Mutating a nanobody against 3-hydroxyacyl-[acyl-carrier-protein] dehydratase

The target, bacterial 3-hydroxyacyl-[acyl-carrier-protein] dehydratase: MINQEKVEEAFKRLPHRYPFVLVDGVIDYNFEQGWIKAFKNVSRNEPFFQGHFPDNPIMPGVLIVEGMTQTAAILHYLNEDSKGDQVFFAGMDKVRFKSIVRPGDRIIFEVKKVNKIRSIIFAETKAIVDKKIAAKATLLINVSKES

The starting nanobody, numbered sequentially along its chain: QVQLVESGGGLVQAGGSLRLSCAVSGRTLFILIMGWFRQAPGKEREFVAGIALVGGFTYVADSAKGRFTISRDNAKNSVYLQMDSLKPEDTALYYCAALLAGALGRPDNAKFYAYWGQGTQVTVSS

Co-folded model of the target and the binder:
Amino acid sequence: MINQEKVEEAFKRLPHRYPFVLVDGVIDYNFEQGWIKAFKNVSRNEPFFQGHFPDNPIMPGVLIVEGMTQTAAILHYLNEDSKGDQVFFAGMDKVRFKSIVRPGDRIIFEVKKVNKIRSIIFAETKAIVDKKIAAKATLLINVSKES
Amino acid sequence: QVQLVESGGGLVQAGGSLRLSCAVSGRTLFILIMGWFRQAPGKEREFVAGIALVGGFTYVADSAKGRFTISRDNAKNSVYLQMDSLKPEDTALYYCAALLAGALGRPDNAKFYAYWGQGTQVTVSS
């Protein structure tokens, strides 16, 4: 059973504002093993469907990637030792969009840390709908102290 | 990777108008927000306006509300700042900036913007 108070504190550390709050909650996580599962429910009334596309609402791929990056940041902020840290994404690699995300879909964001070289953390990320990968990427995450 | 080139600055009388342009090129796929910032001599860089490239949601600083309008033209890969009712305190170097997916940042904070133009000078005389 996850600690909901810690989850809410991690969300408060995300500086995002409407309409780019793209993670609705955390399903489960393990900081020691370096993974998190989170989710977003894709509503038909999302502002990003305006004009994308007429009569064919499709969630933009860039926003799916943004949800994966927000999930990775939440994992970092769930660690009590993260106080004073700033999380920056230094890059993305191997970005693939495999299926379309539509109104009514529930996206499961999965992030797993797989390597660390100096201050750069490498994380494998997936966005999953109906047990199929909709998008995946490798994130390069830089963590530094707030100045 | 992303190049931003501002144009449209100049000298204008108080009460006048200018339209700034930002031409966007290079690897633009992951740009989430385009923003305009300004910096007057001896002052810190401040947010003016921003626009989400998907959905078109706009953000306007309190000092610019009702006077400045941000817009985009996807066919020309350009973002515009229409500045009306200009005041001498609007005199500044105006920068276009790009905030990428994954920056994990607020649209009104310059430190989250990864790419910047060189700026275009706006001078408003009384």

All structures and binding effects here are computed predictions, not laboratory measurements.

Problem: The template, meaning the best design so far, is initially the starting nanobody. Its L29 (CDR1) grazes target V62. In CDR3, G102 makes a backbone hydrogen bond to target E66, G105 brushes target P15 and H16, and F112 has no steady contact. What does L29→I/G102→L/G105→T/F112→H do?

Solution: The mutant ranks lower and has no reliable pose. Replacing the glycines may restrict CDR3, but no single mutation can be blamed.

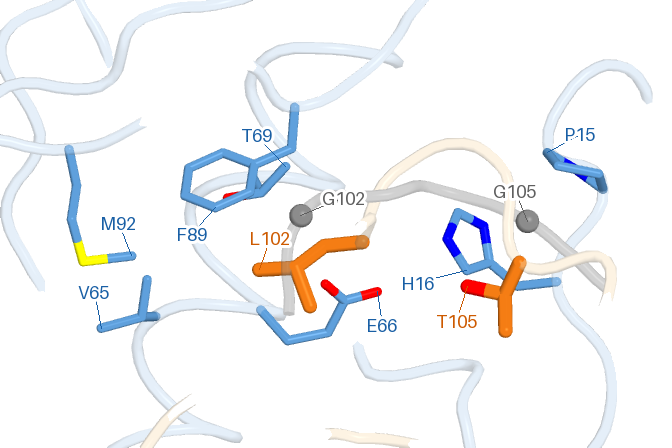
G102→L and G105→T near target P15, H16 and E66, with old side chains gray, new ones orange and target residues blue. Dashes in these pictures mark polar contacts in a single prediction; the text goes by what most predictions agree on, which may be fewer bonds.

Problem: Binder L29 only skims target V62. How does L29→F compare?

Solution: Predicted binding is stronger, and this becomes the template. F29 rests against target G61, V62 and F97, although binder F30 loses target V95. The larger ring probably reaches nonpolar surface that leucine cannot.

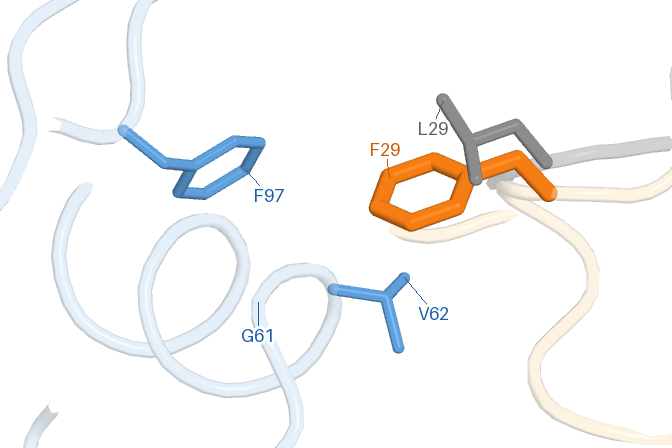
L29→F with target G61, V62 and F97.

Problem: Binder G55, in CDR2, lightly touches target P47, F48 and Q50. What follows from G55→S?

Solution: The mutant ranks far lower, with no trustworthy placement on the target. A small polar group may be a poor match for these largely nonpolar neighbors.

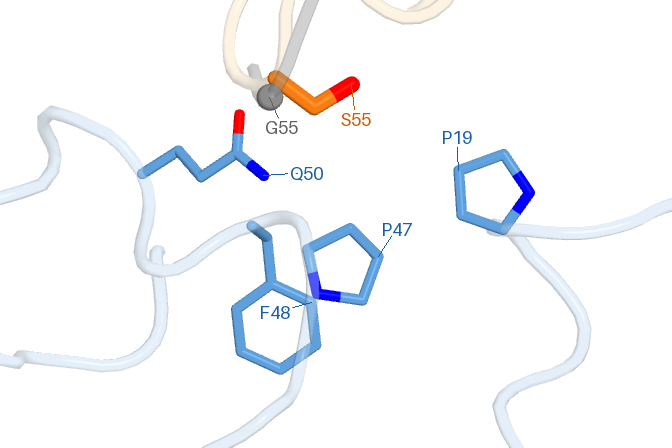
G55→S overlaid on the template's pose, with target P47, F48 and Q50.

Problem: Binder L104, in CDR3, lies against target H16, Q70, V87 and F89. What is the effect of L104→M?

Solution: Predicted binding is about the same, so the template stays. Methionine trades target V87 for T69 and keeps the rest, suggesting that either hydrophobic side chain fits.

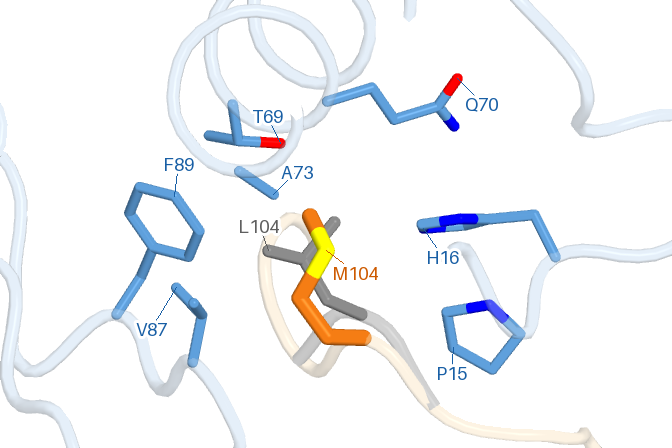
L104→M with target H16, T69, Q70, V87 and F89.

Problem: Binder F30, in CDR1, contacts M92 on a target strand. How does F30→W fare?

Solution: It ranks about level and is not kept. W30 adds target V65 and V95, and binder K111 gains a hydrogen bond to target Q86. The larger ring fits, but these extra contacts bring no clear benefit.

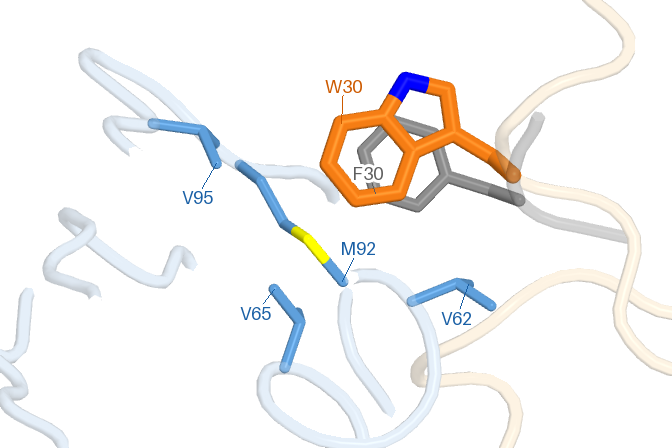
F30→W with target V65, M92 and V95.

Problem: Binder F30 meets target M92, and binder L104 meets target H16, Q70, V87 and F89. Further along CDR3, N109 has no steady contact and F112 grazes target Q86. What about F30→W/L104→M/N109→D/F112→V?

Solution: This mutant ranks higher, and all four mutations enter the template. W30 covers target V65, M92 and V95, while M104 sits against target P15, H16, A73, V87 and F89. Neither D109 nor V112 makes steady contact.

Elsewhere, binder Y59 hydrogen-bonds to the backbone of target Y18, binder A103 forms a backbone hydrogen bond with target H16, and binder P107 meets target R17. CDR3 may have settled differently. The mutations at 30 and 104 are each neutral alone and the others are untested alone, so the credit belongs to the combination.

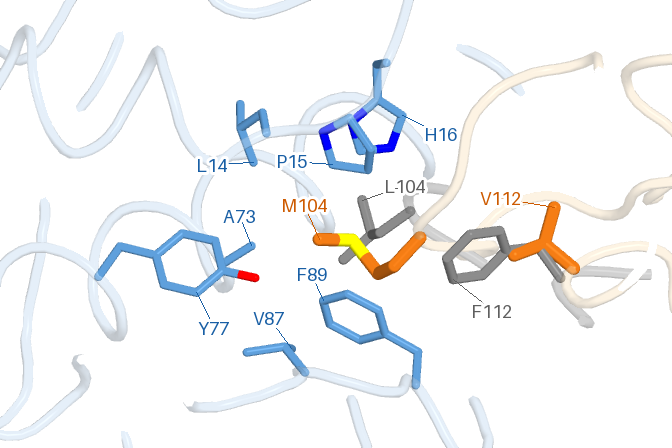
L104→M and F112→V with target P15, H16, A73, V87 and F89.

Problem: Binder A52, in CDR2, rests on the loop residue F20 of the target. What does A52→L change?

Solution: Predicted binding is weaker. L52 adds target F48, while binder L32, G55 and F57 gain contacts with target L63, G51 and P47, respectively. However, L32 loses target V62 and E66, and binder V54 loses F48. The added bulk seems to displace useful packing.

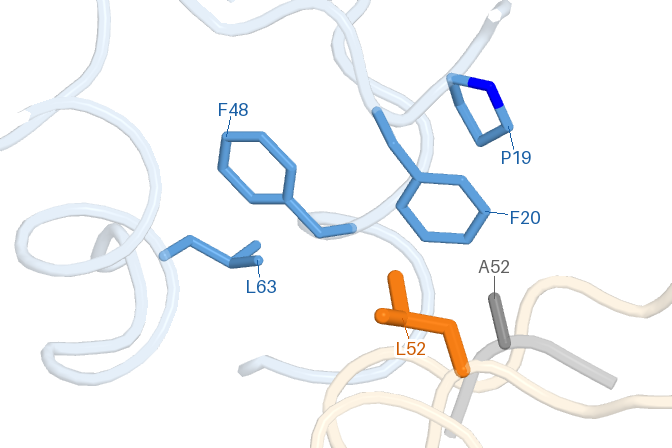
A52→L with target F20, F48 and L63.

Problem: Binder L99, near the start of CDR3, has no steady target contact. What happens with L99→S?

Solution: The ranking falls sharply, and no dependable pose emerges. Target contacts do not explain this. Leucine may support the binder's own loop structure.

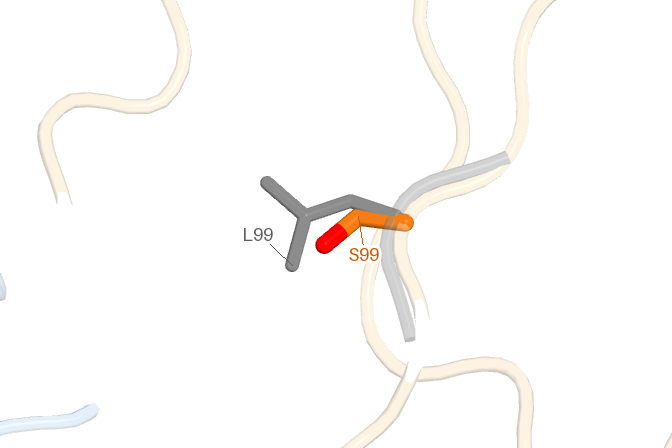
L99→S overlaid on the template's pose, with no target residue close enough to draw.

Problem: Binder W30 covers target V65, M92 and V95, and binder A52 touches target F20. In CDR3, A101 brushes target V62, E66 and M92, and G102 bonds to target E66. How does W30→V/A52→W/A101→N/G102→M rank?

Solution: It ranks much lower and cannot be placed reliably. Lost aromatic packing at 30 or crowding at 52 and 102 could contribute, but the effects cannot be separated.

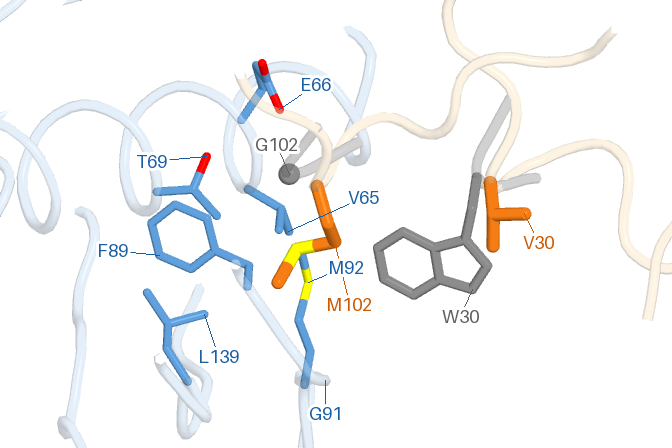
W30→V and G102→M overlaid on the template's pose, with target V65, E66, F89 and M92.

Problem: Binder P107, in CDR3, leans on target R17. What does P107→S do?

Solution: Predicted binding is much weaker, with no convincing pose. Proline probably both stiffens the loop and offers a nonpolar surface to the arginine, roles that serine fills poorly.

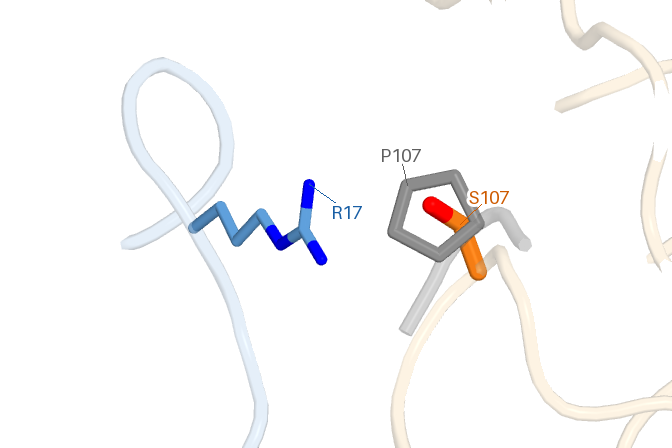
P107→S with target R17.

Problem: Binder R106, in CDR3, lies against target R17, bringing positive charges close together. What is the result of R106→L?

Solution: The mutant ranks far lower, and its pose is uncertain. Simple charge repulsion does not explain this. Arginines can stack against each other, and R106 may also help shape CDR3.

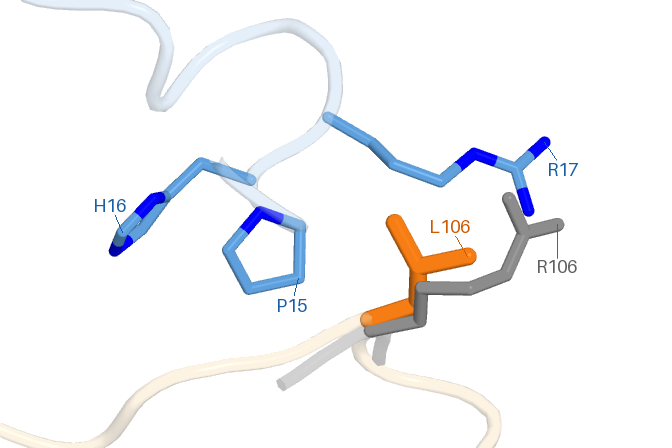
R106→L overlaid on the template's pose, with target P15, H16 and R17.

Problem: Binder I33, in CDR1, contacts target F20. How does I33→R compare?

Solution: Predicted binding is far weaker, and no credible pose remains. A long, charged side chain is probably hard to bury against this aromatic patch.

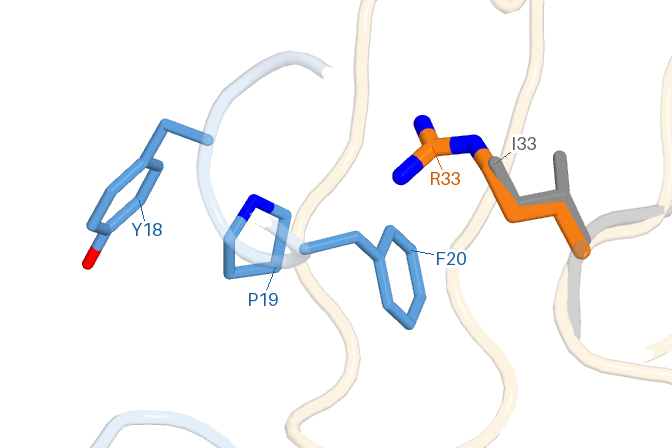
I33→R overlaid on the template's pose, with target Y18, P19 and F20.

Problem: Binder G55 makes only glancing contact with target P47, F48 and Q50. What about G55→L?

Solution: The ranking is essentially unchanged, so glycine stays. L55 nestles against target P19, F20, P47 and F48, but binder V54, Y59 and P107 lose target F48, Y18 and R17, respectively. Gains and losses may cancel. Since leucine is tolerated, serine's result on an earlier template is unlikely to reflect size alone.

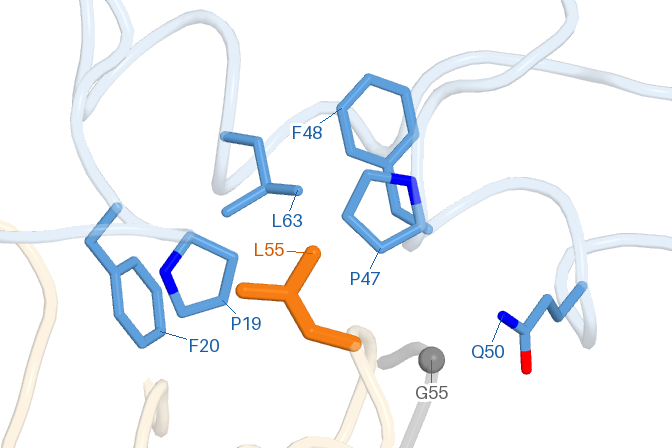
G55→L with target P19, F20, P47 and F48.

Problem: Binder G102 hydrogen-bonds through its backbone to E66 on a target helix. What follows from G102→R?

Solution: It ranks much lower, without a reliable pose. Although arginine could in principle pair with glutamate, the site probably has little room for it.

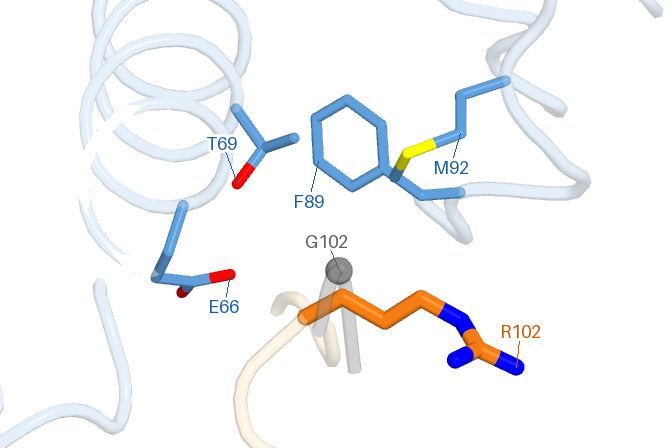
G102→R with target E66, T69, F89 and M92.

Problem: Binder Y59, in CDR2, hydrogen-bonds to the backbone of target Y18. What is the effect of Y59→V?

Solution: Predicted binding is weaker. V59 makes no steady contact, and binder P107 loses target R17. Valine lacks tyrosine's reach and hydroxyl, so the missing bond is a likely cause.

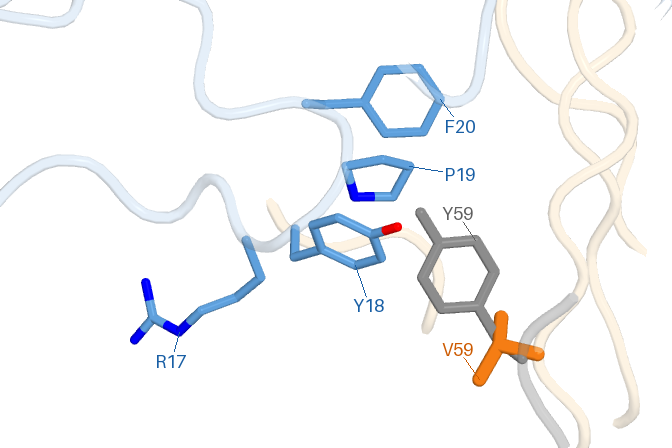
Y59→V with target R17, Y18 and P19.

Problem: Binder G102 has no side chain and meets target E66 through its backbone. How does G102→F fare?

Solution: The mutant ranks lower, even though F102 keeps the hydrogen bond and adds packing with target T69, F89 and M92. The contacts do not explain the drop. Every mutant replacing this glycine ranks lower, suggesting that its small size or backbone freedom matters.

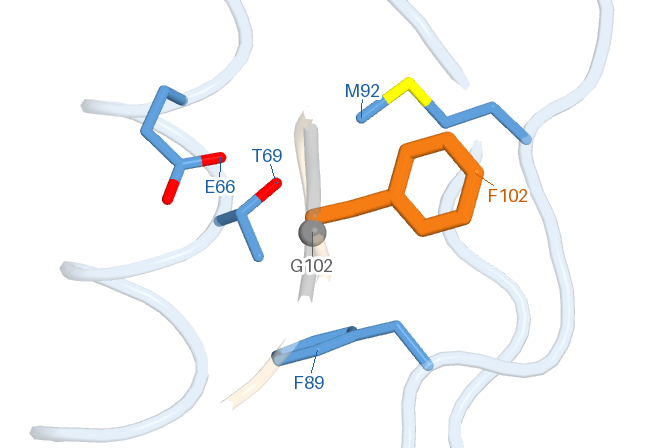
G102→F with target E66, T69, F89 and M92.

Problem: Binder V54, in CDR2, lies against target F48, H52 and P60. What does V54→F do?

Solution: Predicted binding is stronger, and the mutation is kept. F54 retains those partners and reaches V62 and L63 on a target helix, while binder W30 also gains V62. The ring probably fills a hydrophobic hollow that valine only partly occupies.

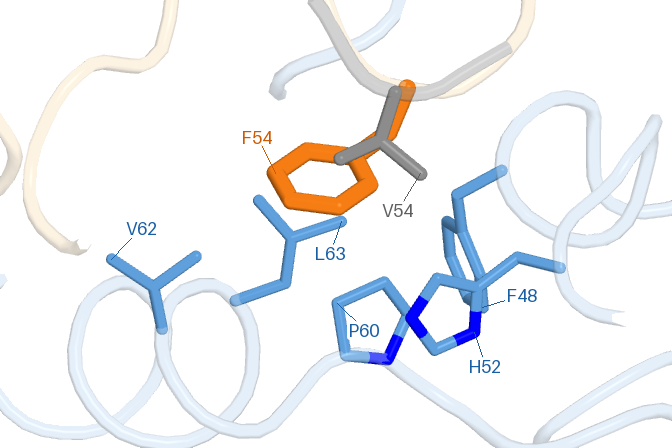
V54→F with target F48, H52, P60, V62 and L63.

The best design overall carries L29→F/F30→W/V54→F/L104→M/N109→D/F112→V. It ranks far higher than the start, and its interface is predicted with confidence.

Its sequence: QVQLVESGGGLVQAGGSLRLSCAVSGRTFWILIMGWFRQAPGKEREFVAGIALFGGFTYVADSAKGRFTISRDNAKNSVYLQMDSLKPEDTALYYCAALLAGAMGRPDDAKVYAYWGQGTQVTVSS

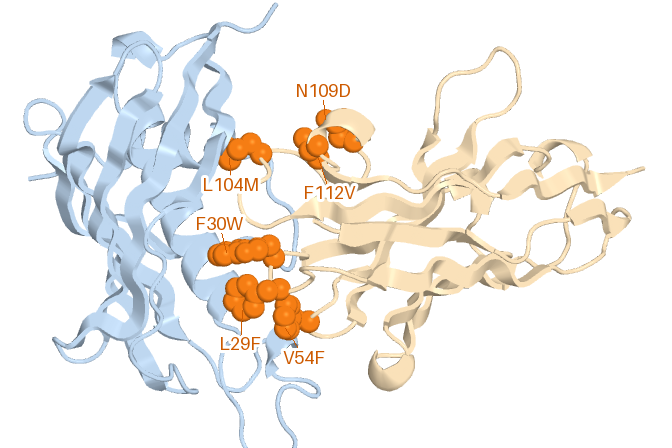
The whole final complex, with the target pale blue, the binder pale orange and the changed side chains as orange spheres.

For this target, the predictions favor aromatic side chains around target V62: phenylalanine at binder 29 and 54, with tryptophan or phenylalanine at 30. Target Y18, P19 and F20 are met by the binder's nonpolar L32, I33, small A52 and F57, with Y59 supplying a hydrogen bond. In CDR3, the predictions favor glycine at 102 for the backbone approach to target E66, methionine or leucine at 104, and R106 and P107 beside target R17. Binder A103 adds a backbone bond to target H16.

They disfavor bulk at binder 52 or 102, arginine at 33, and serine at 55, 99 or 107. They also warn against assuming that extra contacts help, or that a residue is expendable because it misses the target or sits near a like charge.